A glutamate on an exposed helix is the most distinctive feature of this site: in the starting model, three separate residues of the binder reach it, one of them with an opposite charge. The target is a type I restriction-modification DNA specificity domain-containing protein from Bacteria, and the sequence used may be one domain of it. The binder is a nanobody. Everything said here about structure or binding comes from a structure prediction model, and none of it has been tested at the bench.

Target sequence: MEDLQLICDTYIEDLIKKEPLKALRPYIKSIDTRNKDGSVKLFQGVSNNKHFMTPKQIGKNIFSAKVVKKGQFAYNRATTRNGEKISIAYRTEDTCCVSSAYQVFEITKKDELLPEFLLMFFKRTEFDRYARFKSEGSAHEFFDFENMCRVKLPIPSIEKQEAIVTIYHTLEARKKINEQLKASIKPLCPVLMKGVVASMEIQTVES

Starting nanobody: DVQLVESGGGLVQPGGSLRLSCAASESISSIYSMAWYRQGPGEQRELVAVIYRGGGPDYADSVKGRFTISRDNAKNMVYLLMSNLRPEDTAVYYCNRLARTPWGQGTQVTVSS

Modelled complex:
């Protein structure tokens, strides 16, 4: 279902129109913890699809790598390497390291701003455009932490944030069920599969 | 609103452990955020831990590495496992949905030698 991001973006754009915007600065703090003793063995990168992944290259500076703990965000400050999208993700798994090119931060006001609501805001195409625009004109095209602190967003009540995140999870669950049904049908019959795939593509647009 | 009842508090020595329990009157499986707060004598209530339906948990800096929040949706329970307790952890502990009122009675935890 390719419309999930559009639905989420529409909810957030409506909030931008209706709610006062707040700077992110009082809600976040920079984290600069280094893997100086080498005890953290898992090295990861962040994709432009907004999740942690196995990096294509692991740098030789394992002791200068930045530690990312569960509950923290990491993003690549160098925006030109990712084209039009900022590589940012929220860590939900065990502690890892990222290269020193990344910025790590966490939410400080945990009962005012949900991490997953903030992640939904970062997943918008408009945020990718903003981050690239704000990083242009620097010598290195960086989106540094000061730029992150200046980001303005709607921060409605926790109740409203929870409702929005719950809708997102519901739509993701429906998307996964659709993909599982398509995978289950493919092995049955080549002729039948061609007809079913066409019908499912129509149905996934509706959901 | 869901009714929430805290229990499991008591007197413990420094370095000790306690498990707090929070019994809900209704199913919690659809509740996105459940949290533990605490309030020491003369202090404001502060967030201690939060657990999300699909993510988290997250902790106050003062308790990271020592406390573990968990939820059991089948039993409608939320737990706070407190380890390596310190005198400054002495407080009334409250369970609630994140950033919600009203508050229950809470459960007293006293850490004293």
């Amino acid at each position: 279902m390719e419309d999930l991001q559009l639905i989420c973006d529409t909810y957030i754009e409506d909030l931008i129109k209706k709610e006062p915007l707040k700077a992110l600065r009082p809600y976040i703090k920079s984290i600069d913890t280094r893997n100086k003793d080498g005890s953290v063995k898992l090295f990861q990168g962040v994709s432009n699809n907004k999740h942690f992944m196995t990096p294509k290259q692991i740098g030789k500076n394992i002791f200068s790598a930045k530690v990312v703990k569960k509950g923290q965000f990491a993003y690549n400050r160098a925006t030109t390497r990712n084209g039009e999208k900022i590589s940012i993700a929220y860590r939900t798994e065990d502690t890892c390291c990222v290269s020193s090119a990344y910025q790590v931060f966490e939410i400080t006001k945990k009962d005012e701003l949900l991490p997953e609501f903030l992640l939904m805001f970062f997943k918008r195409t408009e945020f990718d455009r903003y981050a690239r625009f704000k990083s242009e004109g620097s010598a290195h095209e960086f989106f540094d932490f000061e730029n992150m602190c200046r980001v303005k967003l709607p921060i409605p009540s926790i109740e409203k944030q929870e409702a929005i995140v719950t809708i997102y999870h519901t739509l993701e669950a429906r998307k996964k069920i659709n993909e599982q049904l398509k995978a289950s049908i493919k092995p049955l019959c080549p002729v039948l599969m061609k007809g079913v795939v066409a019908s499912m593509e129509i149905q996934t647009v509706e959901s | 609103d869901v009714q929430l009842v805290e229990s499991g508090g008591g007197l413990v020595q420094p370095g000790g452990s306690l498990r707090l329990s929070c019994a809900a009157s209704e199913s919690i499986s659809s509740i996105y955020s459940m949290a533990w707060y605490r309030q020491g004598p003369g202090e404001q209530r502060e967030l201690v831990a939060v657990i999300y339906r699909g993510g988290g948990p997250d902790y106050a800096d003062s308790v990271k590495g020592r406390f573990t929040i968990s939820r059991d949706n089948a039993k409608n329970m939320v737990y706070l496992l407190m380890s390596n307790l310190r005198p400054e952890d002495t407080a009334v502990y409250y369970c609630n949905r994140l950033a919600r009122t009203p508050w229950g009675q809470g459960t007293q935890v006293t850490v004293s030698s």

Residues are numbered sequentially along each chain. The glutamate is the target's Glu162. In the starting model, the binder's Tyr32 packs on it, Ser33 hydrogen-bonds to it, and Arg100 forms salt bridges with it and with the target's Glu159. Tyr32 also packs on Leu114 and Val165 and hydrogen-bonds to Glu116. From the second binding loop, Tyr52 packs on the target's Leu114 and Pro115, while Asp58 lies against Lys110. In the third loop, Leu98 packs on Asp111 and Ile158, and Ala99 packs on Ile158. At the framework edge, Asp61 pairs with Lys29 and Lys64 with Glu106.

## Step 1: Met34 and Pro57

If the binder is given leucine in place of Met34 and threonine in place of Pro57, it will likely bind the target much worse. Met34, in the first loop, has no lasting contact with the target, and Pro57, in the second, only grazes the target's Lys70. With both changes the model no longer settles on a dependable placement. The lost contacts are too minor to explain so large a drop, and the two changes can't be separated. The starting design remains the running best.

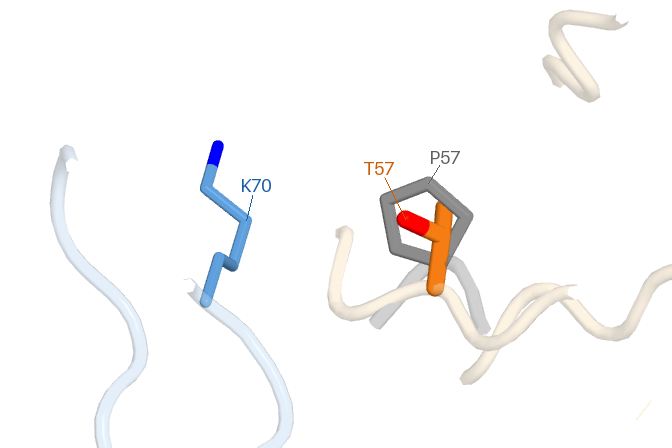
Threonine in place of Pro57 near the target's Lys70, with the old side chain in gray, the new one in orange and the target in blue. Here and below, any dashes link polar atoms that lie close in one sampled model; the discussion ignores those that don't recur across predictions.

## Step 2: Gly55 and Tyr59

Isoleucine in place of Gly55 with serine in place of Tyr59 likely favors complex formation. Both positions are in the second loop. Gly55 has no side chain to offer and makes no steady contact; Ile55 packs on the target's Tyr90, Thr92, Pro115 and Glu116. Residue 59 lies only lightly against Lys110 before and after. Elsewhere, Asp58 gains a salt bridge with Lys110, while Lys64 loses its own with Glu106. The new nonpolar surface at 55 may well help, though the pair was modelled together and the credit can't be assigned. Both changes carry forward into a new running best.

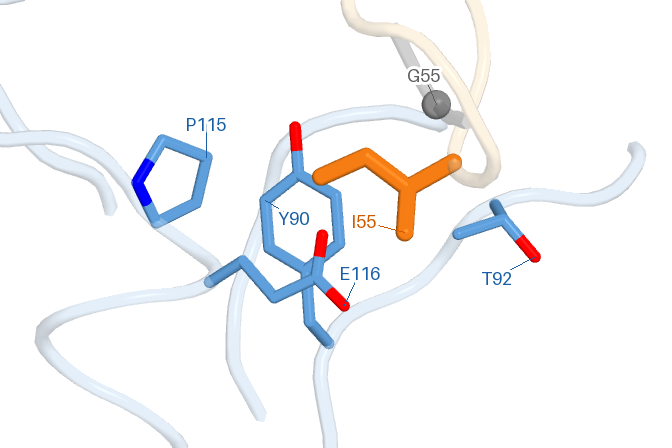
Isoleucine in place of Gly55, with the target's Tyr90, Thr92, Pro115 and Glu116.

## Step 3: Ser33

Leucine in place of Ser33 is predicted to weaken binding to the target severely. Ser33, in the first loop, hydrogen-bonds to the target's Glu162. Leucine's side chain can't form that bond, and the model finds no reliable pose for the variant. A plausible reading is that a greasy side chain leaves a charged glutamate without a polar partner. The serine stays.

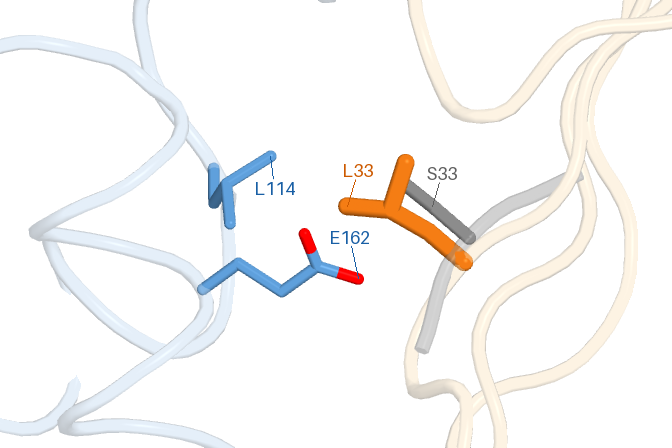
Leucine in place of Ser33, with the target's Leu114 and Glu162.

## Step 4: Tyr52 to tryptophan

Here the running best carries tryptophan in place of Tyr52, and it is predicted to fall far short of the running best in binding the target. Tyr52 sits in the second loop and packs on the target's Leu114 and Pro115. Tryptophan is also aromatic, yet the predicted complex loses its definition. Its larger bulk may not fit where tyrosine does. The tyrosine stays.

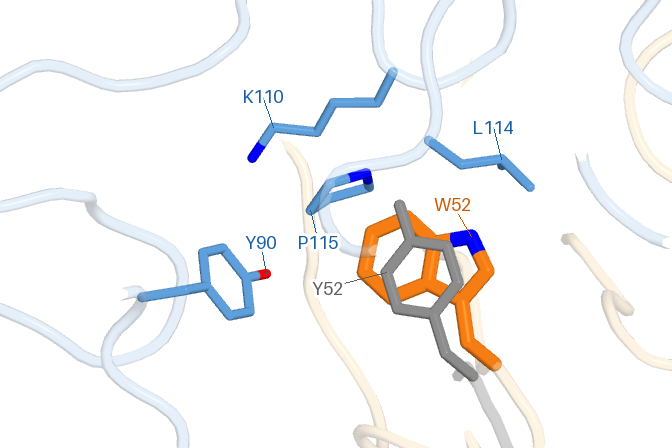
Tryptophan in place of Tyr52, with the target's Tyr90, Lys110, Leu114 and Pro115.

## Step 5: Tyr52 to leucine

Entry — leucine in place of Tyr52, binder against the target: a large predicted regression from the running best. Here the binder shifts on the target. Leu52 leaves Leu114 and Pro115 and packs on Tyr130 instead, Leu47 comes away from Lys110, and Ile55 loses Thr92 and Pro115. Leucine is nonpolar but smaller than tyrosine and has no ring, which may be too little to hold the original placement. The change is dropped.

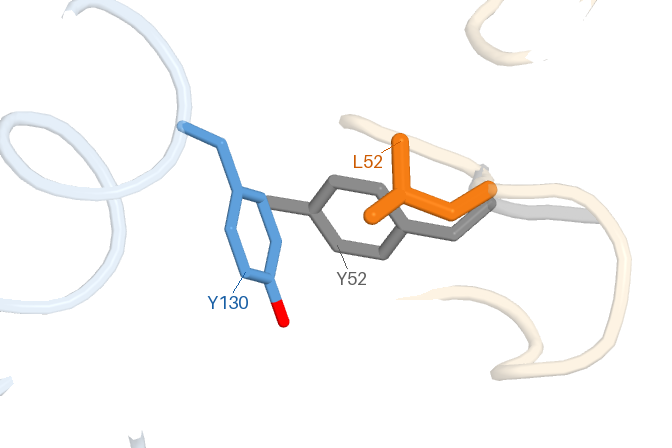
Leucine in place of Tyr52, with the old binder laid onto the new pose and the target's Tyr130 drawn.

## Step 6: Tyr32 and Ser59

If the binder is given asparagine in place of Tyr32 and tryptophan in place of Ser59, it will likely bind the target much worse. Tyr32 is a hub of the first loop, packing on the target's Leu114, Glu162 and Val165 and hydrogen-bonding to Glu116; Ser59 merely brushes Lys110. The double variant has no trustworthy pose. Asparagine is polar but lacks the broad ring, so lost packing at 32 is a likely contributor, although the tryptophan may share the blame. Neither change is kept.

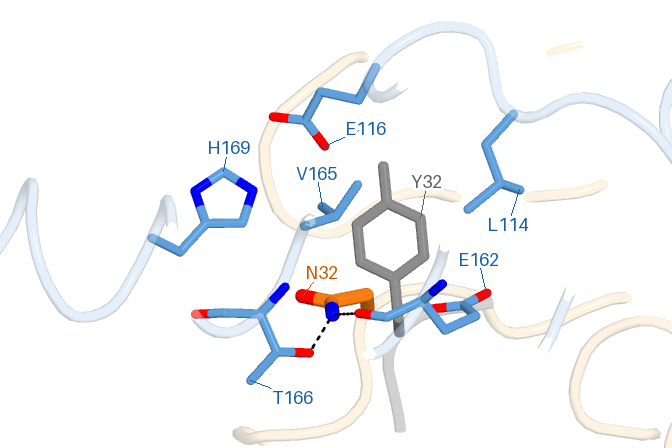
Asparagine in place of Tyr32, with the target's Leu114, Glu116, Glu162, Val165, Thr166 and His169.

## Step 7: Ser33 and Tyr52

Aspartate in place of Ser33 with phenylalanine in place of Tyr52 likely disfavors complex formation, and by a wide margin. Before the changes, Ser33 hydrogen-bonds to Glu162 and Tyr52 packs on Leu114 and Pro115. Afterwards no contact can be read with confidence. Aspartate would bring a negative charge towards the negative Glu162, a probable source of repulsion. Phenylalanine differs from tyrosine only by lacking the hydroxyl, but its own effect stays hidden behind the paired change. The running best is unchanged.

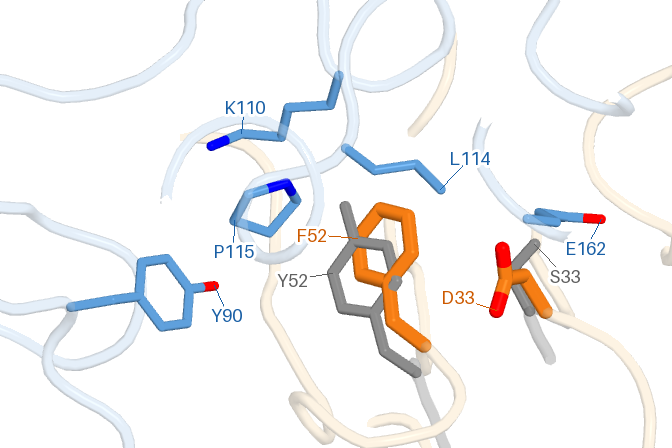
Phenylalanine in place of Tyr52 and aspartate in place of Ser33, laid onto the earlier design's pose, with the target's Tyr90, Lys110, Leu114, Pro115 and Glu162.

## Step 8: Tyr52 to arginine

Arginine in place of Tyr52 is predicted to weaken binding to the target greatly. Arg52 still packs on Pro115 and its side chain hydrogen-bonds to the backbone of Lys110, but the packing on Leu114 is gone. Around it, Ile55 loses Thr92 and Pro115, and Ala99 loses Ile158. Tyr32 gains His169 and Tyr37 gains Asp111, without rescuing the prediction. A charged, flexible chain is probably a poor substitute for a ring beside nonpolar Leu114. Tyr52 stays.

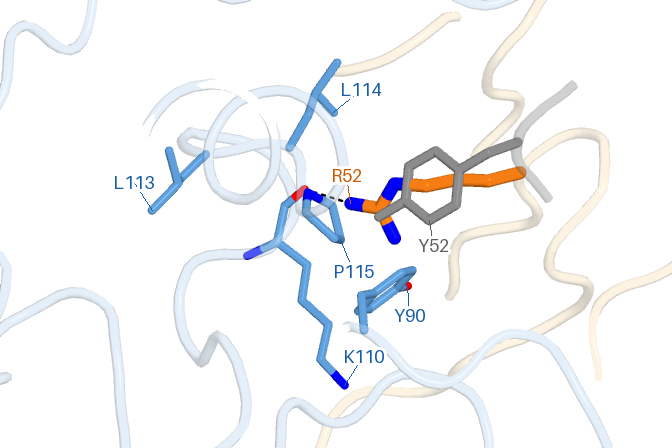
Arginine in place of Tyr52, with the target's Tyr90, Lys110, Leu113, Leu114 and Pro115.

## Step 9: Tyr52 and Ala99

Here the running best carries glutamate in place of Tyr52 and isoleucine in place of Ala99, and it is predicted to do far worse than the running best in binding the target. Tyr52 packs on Leu114 and Pro115, and Ala99, in the third loop, packs on Ile158. Neither set of contacts can be traced in the variant, whose pose is uncertain. A negative charge facing Leu114 and Pro115 is an unlikely match, but the part played by the bulkier residue at 99 can't be isolated. Both changes are set aside.

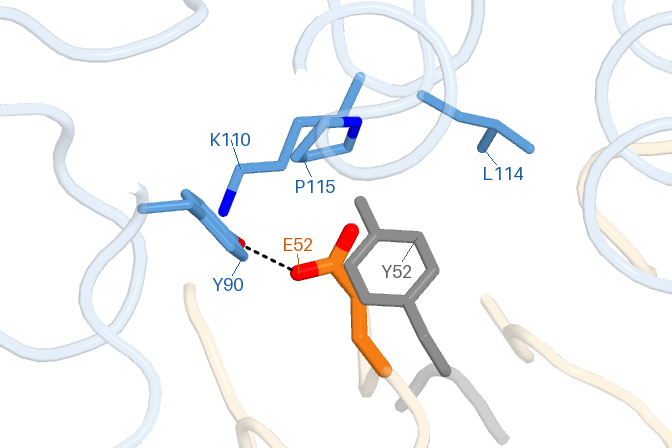
Glutamate in place of Tyr52, with the target's Tyr90, Lys110, Leu114 and Pro115.

## Step 10: Ile55

Entry — methionine in place of Ile55, binder against the target: a predicted improvement on the running best. Ile55 packs on the target's Tyr90, Thr92, Pro115 and Glu116; Met55 keeps Tyr90 and Glu116 but not the other two. The contact list alone would not foretell a gain. Methionine's longer, more flexible nonpolar chain may suit the spot better, but that is only a guess. Met55 carries forward.

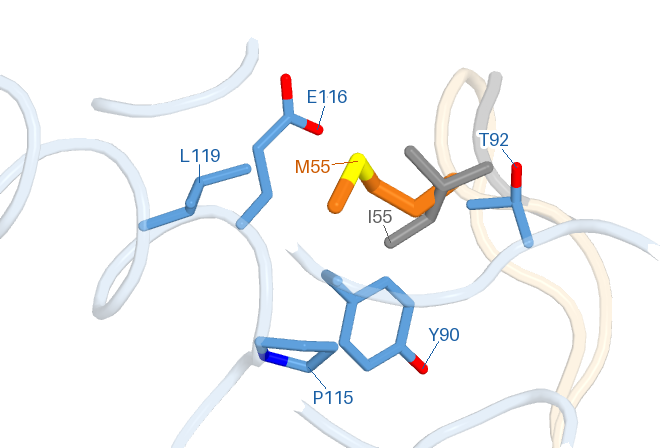
Methionine in place of Ile55, with the target's Tyr90, Thr92, Pro115, Glu116 and Leu119.

## Step 11: Ser33 and Ala99

If the binder is given aspartate in place of Ser33 and methionine in place of Ala99, it will likely bind the target much worse. The running best has Ser33 hydrogen-bonded to Glu162 and Ala99 packed on Ile158; the variant yields no dependable pose. Like charges at Asp33 and Glu162 again offer a reasonable explanation, while the effect of Met99 remains unresolved. The running best stands.

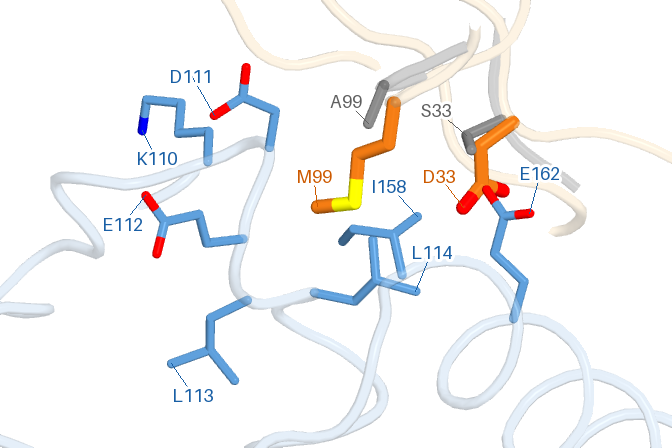
Methionine in place of Ala99 and aspartate in place of Ser33, laid onto the earlier design's pose, with the target's Lys110, Asp111, Glu112, Leu113, Leu114, Ile158 and Glu162.

## Step 12: Tyr52 to valine

Valine in place of Tyr52 likely disfavors complex formation strongly. Tyrosine's packing on Leu114 and Pro115 has no confident counterpart in the variant. Valine is nonpolar but small, and probably can't cover the surface that the tyrosine ring does. The tyrosine stays.

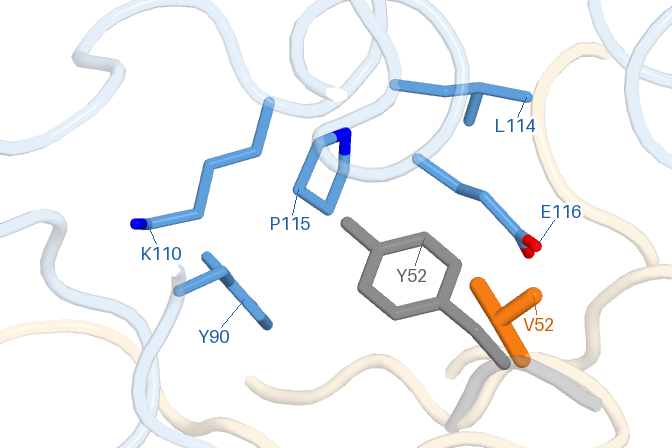
Valine in place of Tyr52, laid onto the earlier design's pose, with the target's Tyr90, Lys110, Leu114, Pro115 and Glu116.

## Step 13: Asp58

Glycine in place of Asp58 is predicted to weaken binding to the target, though less drastically than the changes at Tyr52. Asp58, late in the second loop, packs on Lys110 and forms a salt bridge with it; Gly58 has no steady contact. Neighbors partly fill in: Leu47 packs on Asp111, Val50 packs on Lys110, and the Tyr52 side chain hydrogen-bonds to the backbone of Lys110. These gains apparently don't make up for losing a negative charge opposite a positive one. Asp58 is retained.

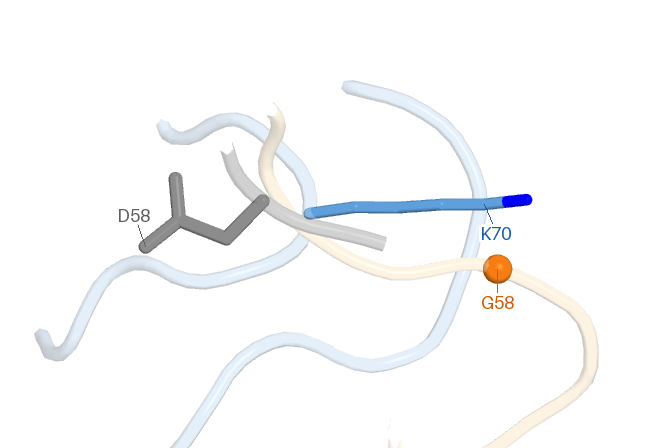
Glycine in place of Asp58, with the old binder laid onto the new pose and the target's Lys70 drawn.

## Step 14: Gly54

Here the running best carries tyrosine in place of Gly54, and it is predicted to outperform the running best in binding the target. Gly54, in the second loop, makes only slight contact with the target's His169. Tyr54 packs on it, while Ala99 gives up its packing on Ile158. An aromatic ring against the histidine probably outweighs that small loss. Tyr54 carries forward.

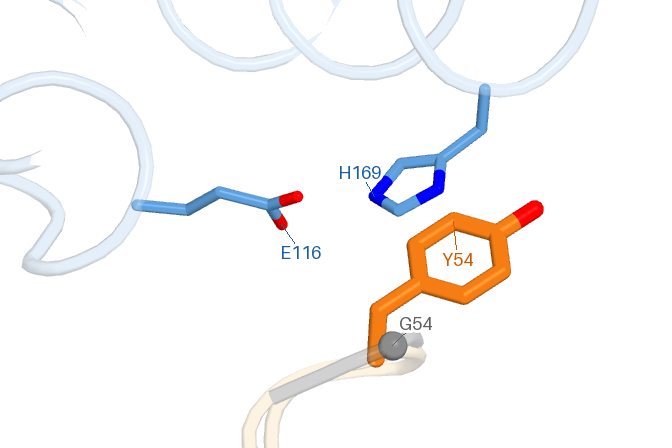
Tyrosine in place of Gly54, with the target's Glu116 and His169.

## Step 15: Tyr52 and Tyr54

Entry — isoleucine in place of Tyr52 and serine in place of Tyr54, binder against the target: a large predicted regression from the running best. The two tyrosines pack on Leu114 and Pro115 and on His169, respectively. With both rings gone, the model gives no reliable pose. Lost aromatic surface is the likely common thread, but the pair doesn't show how much each position contributes. Neither change is kept.

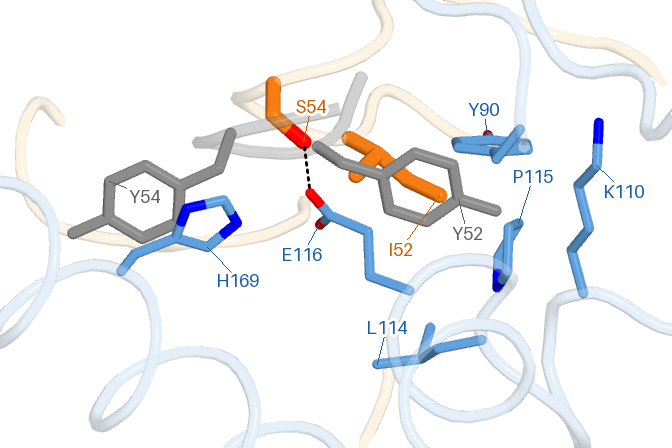
Isoleucine in place of Tyr52 and serine in place of Tyr54, with the target's Tyr90, Lys110, Leu114, Pro115, Glu116 and His169.

## The final design

The overall best is the binder from step 14, which differs from the start by tyrosine at 54, methionine at 55 and serine at 59. It is predicted to bind far better than the starting design, and its modelled interface is confident.

Final nanobody: DVQLVESGGGLVQPGGSLRLSCAASESISSIYSMAWYRQGPGEQRELVAVIYRYMGPDSADSVKGRFTISRDNAKNMVYLLMSNLRPEDTAVYYCNRLARTPWGQGTQVTVSS

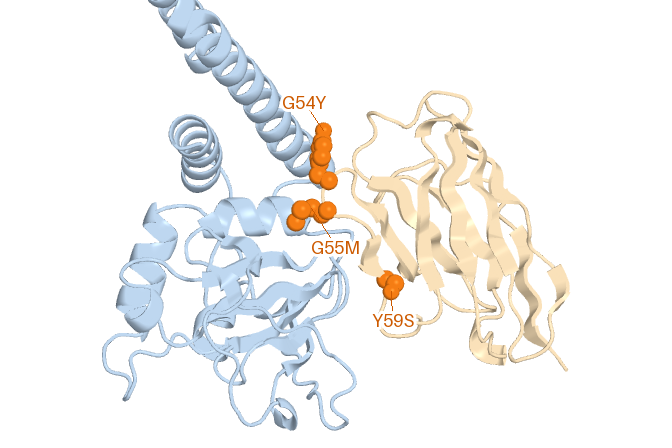
The whole final complex, with the target in pale blue, the binder in pale orange and the side chains that differ from the start as orange spheres.

## What this target wants from a binder

The predictions favor a tyrosine at 52, against the target's Leu114 and Pro115. Tryptophan, leucine, arginine and valine each fail there on their own; phenylalanine, glutamate and isoleucine fail only in company, so the value of the hydroxyl remains open. Position 33 favors a small polar residue that can hydrogen-bond to Glu162. Leucine alone is strongly disfavored, and aspartate, seen only in pairs, is best avoided beside that negative charge. Position 58 favors a negative charge to meet Lys110.

Nearby, the predictions favor a flexible nonpolar side chain at 55, where methionine does better than isoleucine, and an aromatic ring at 54 to cover His169. Tyr32 looks worth keeping for its contacts with Leu114, Glu116, Glu162 and Val165, though its only replacement came with a second change. Arg100, never varied, supplies the positive charge that Glu159 and Glu162 invite. Larger residues at 99 appear only in failing pairs, so caution is wiser there than a firm rule. The same holds for Met34 and Pro57, whose joint replacement fails for reasons the contacts don't reveal.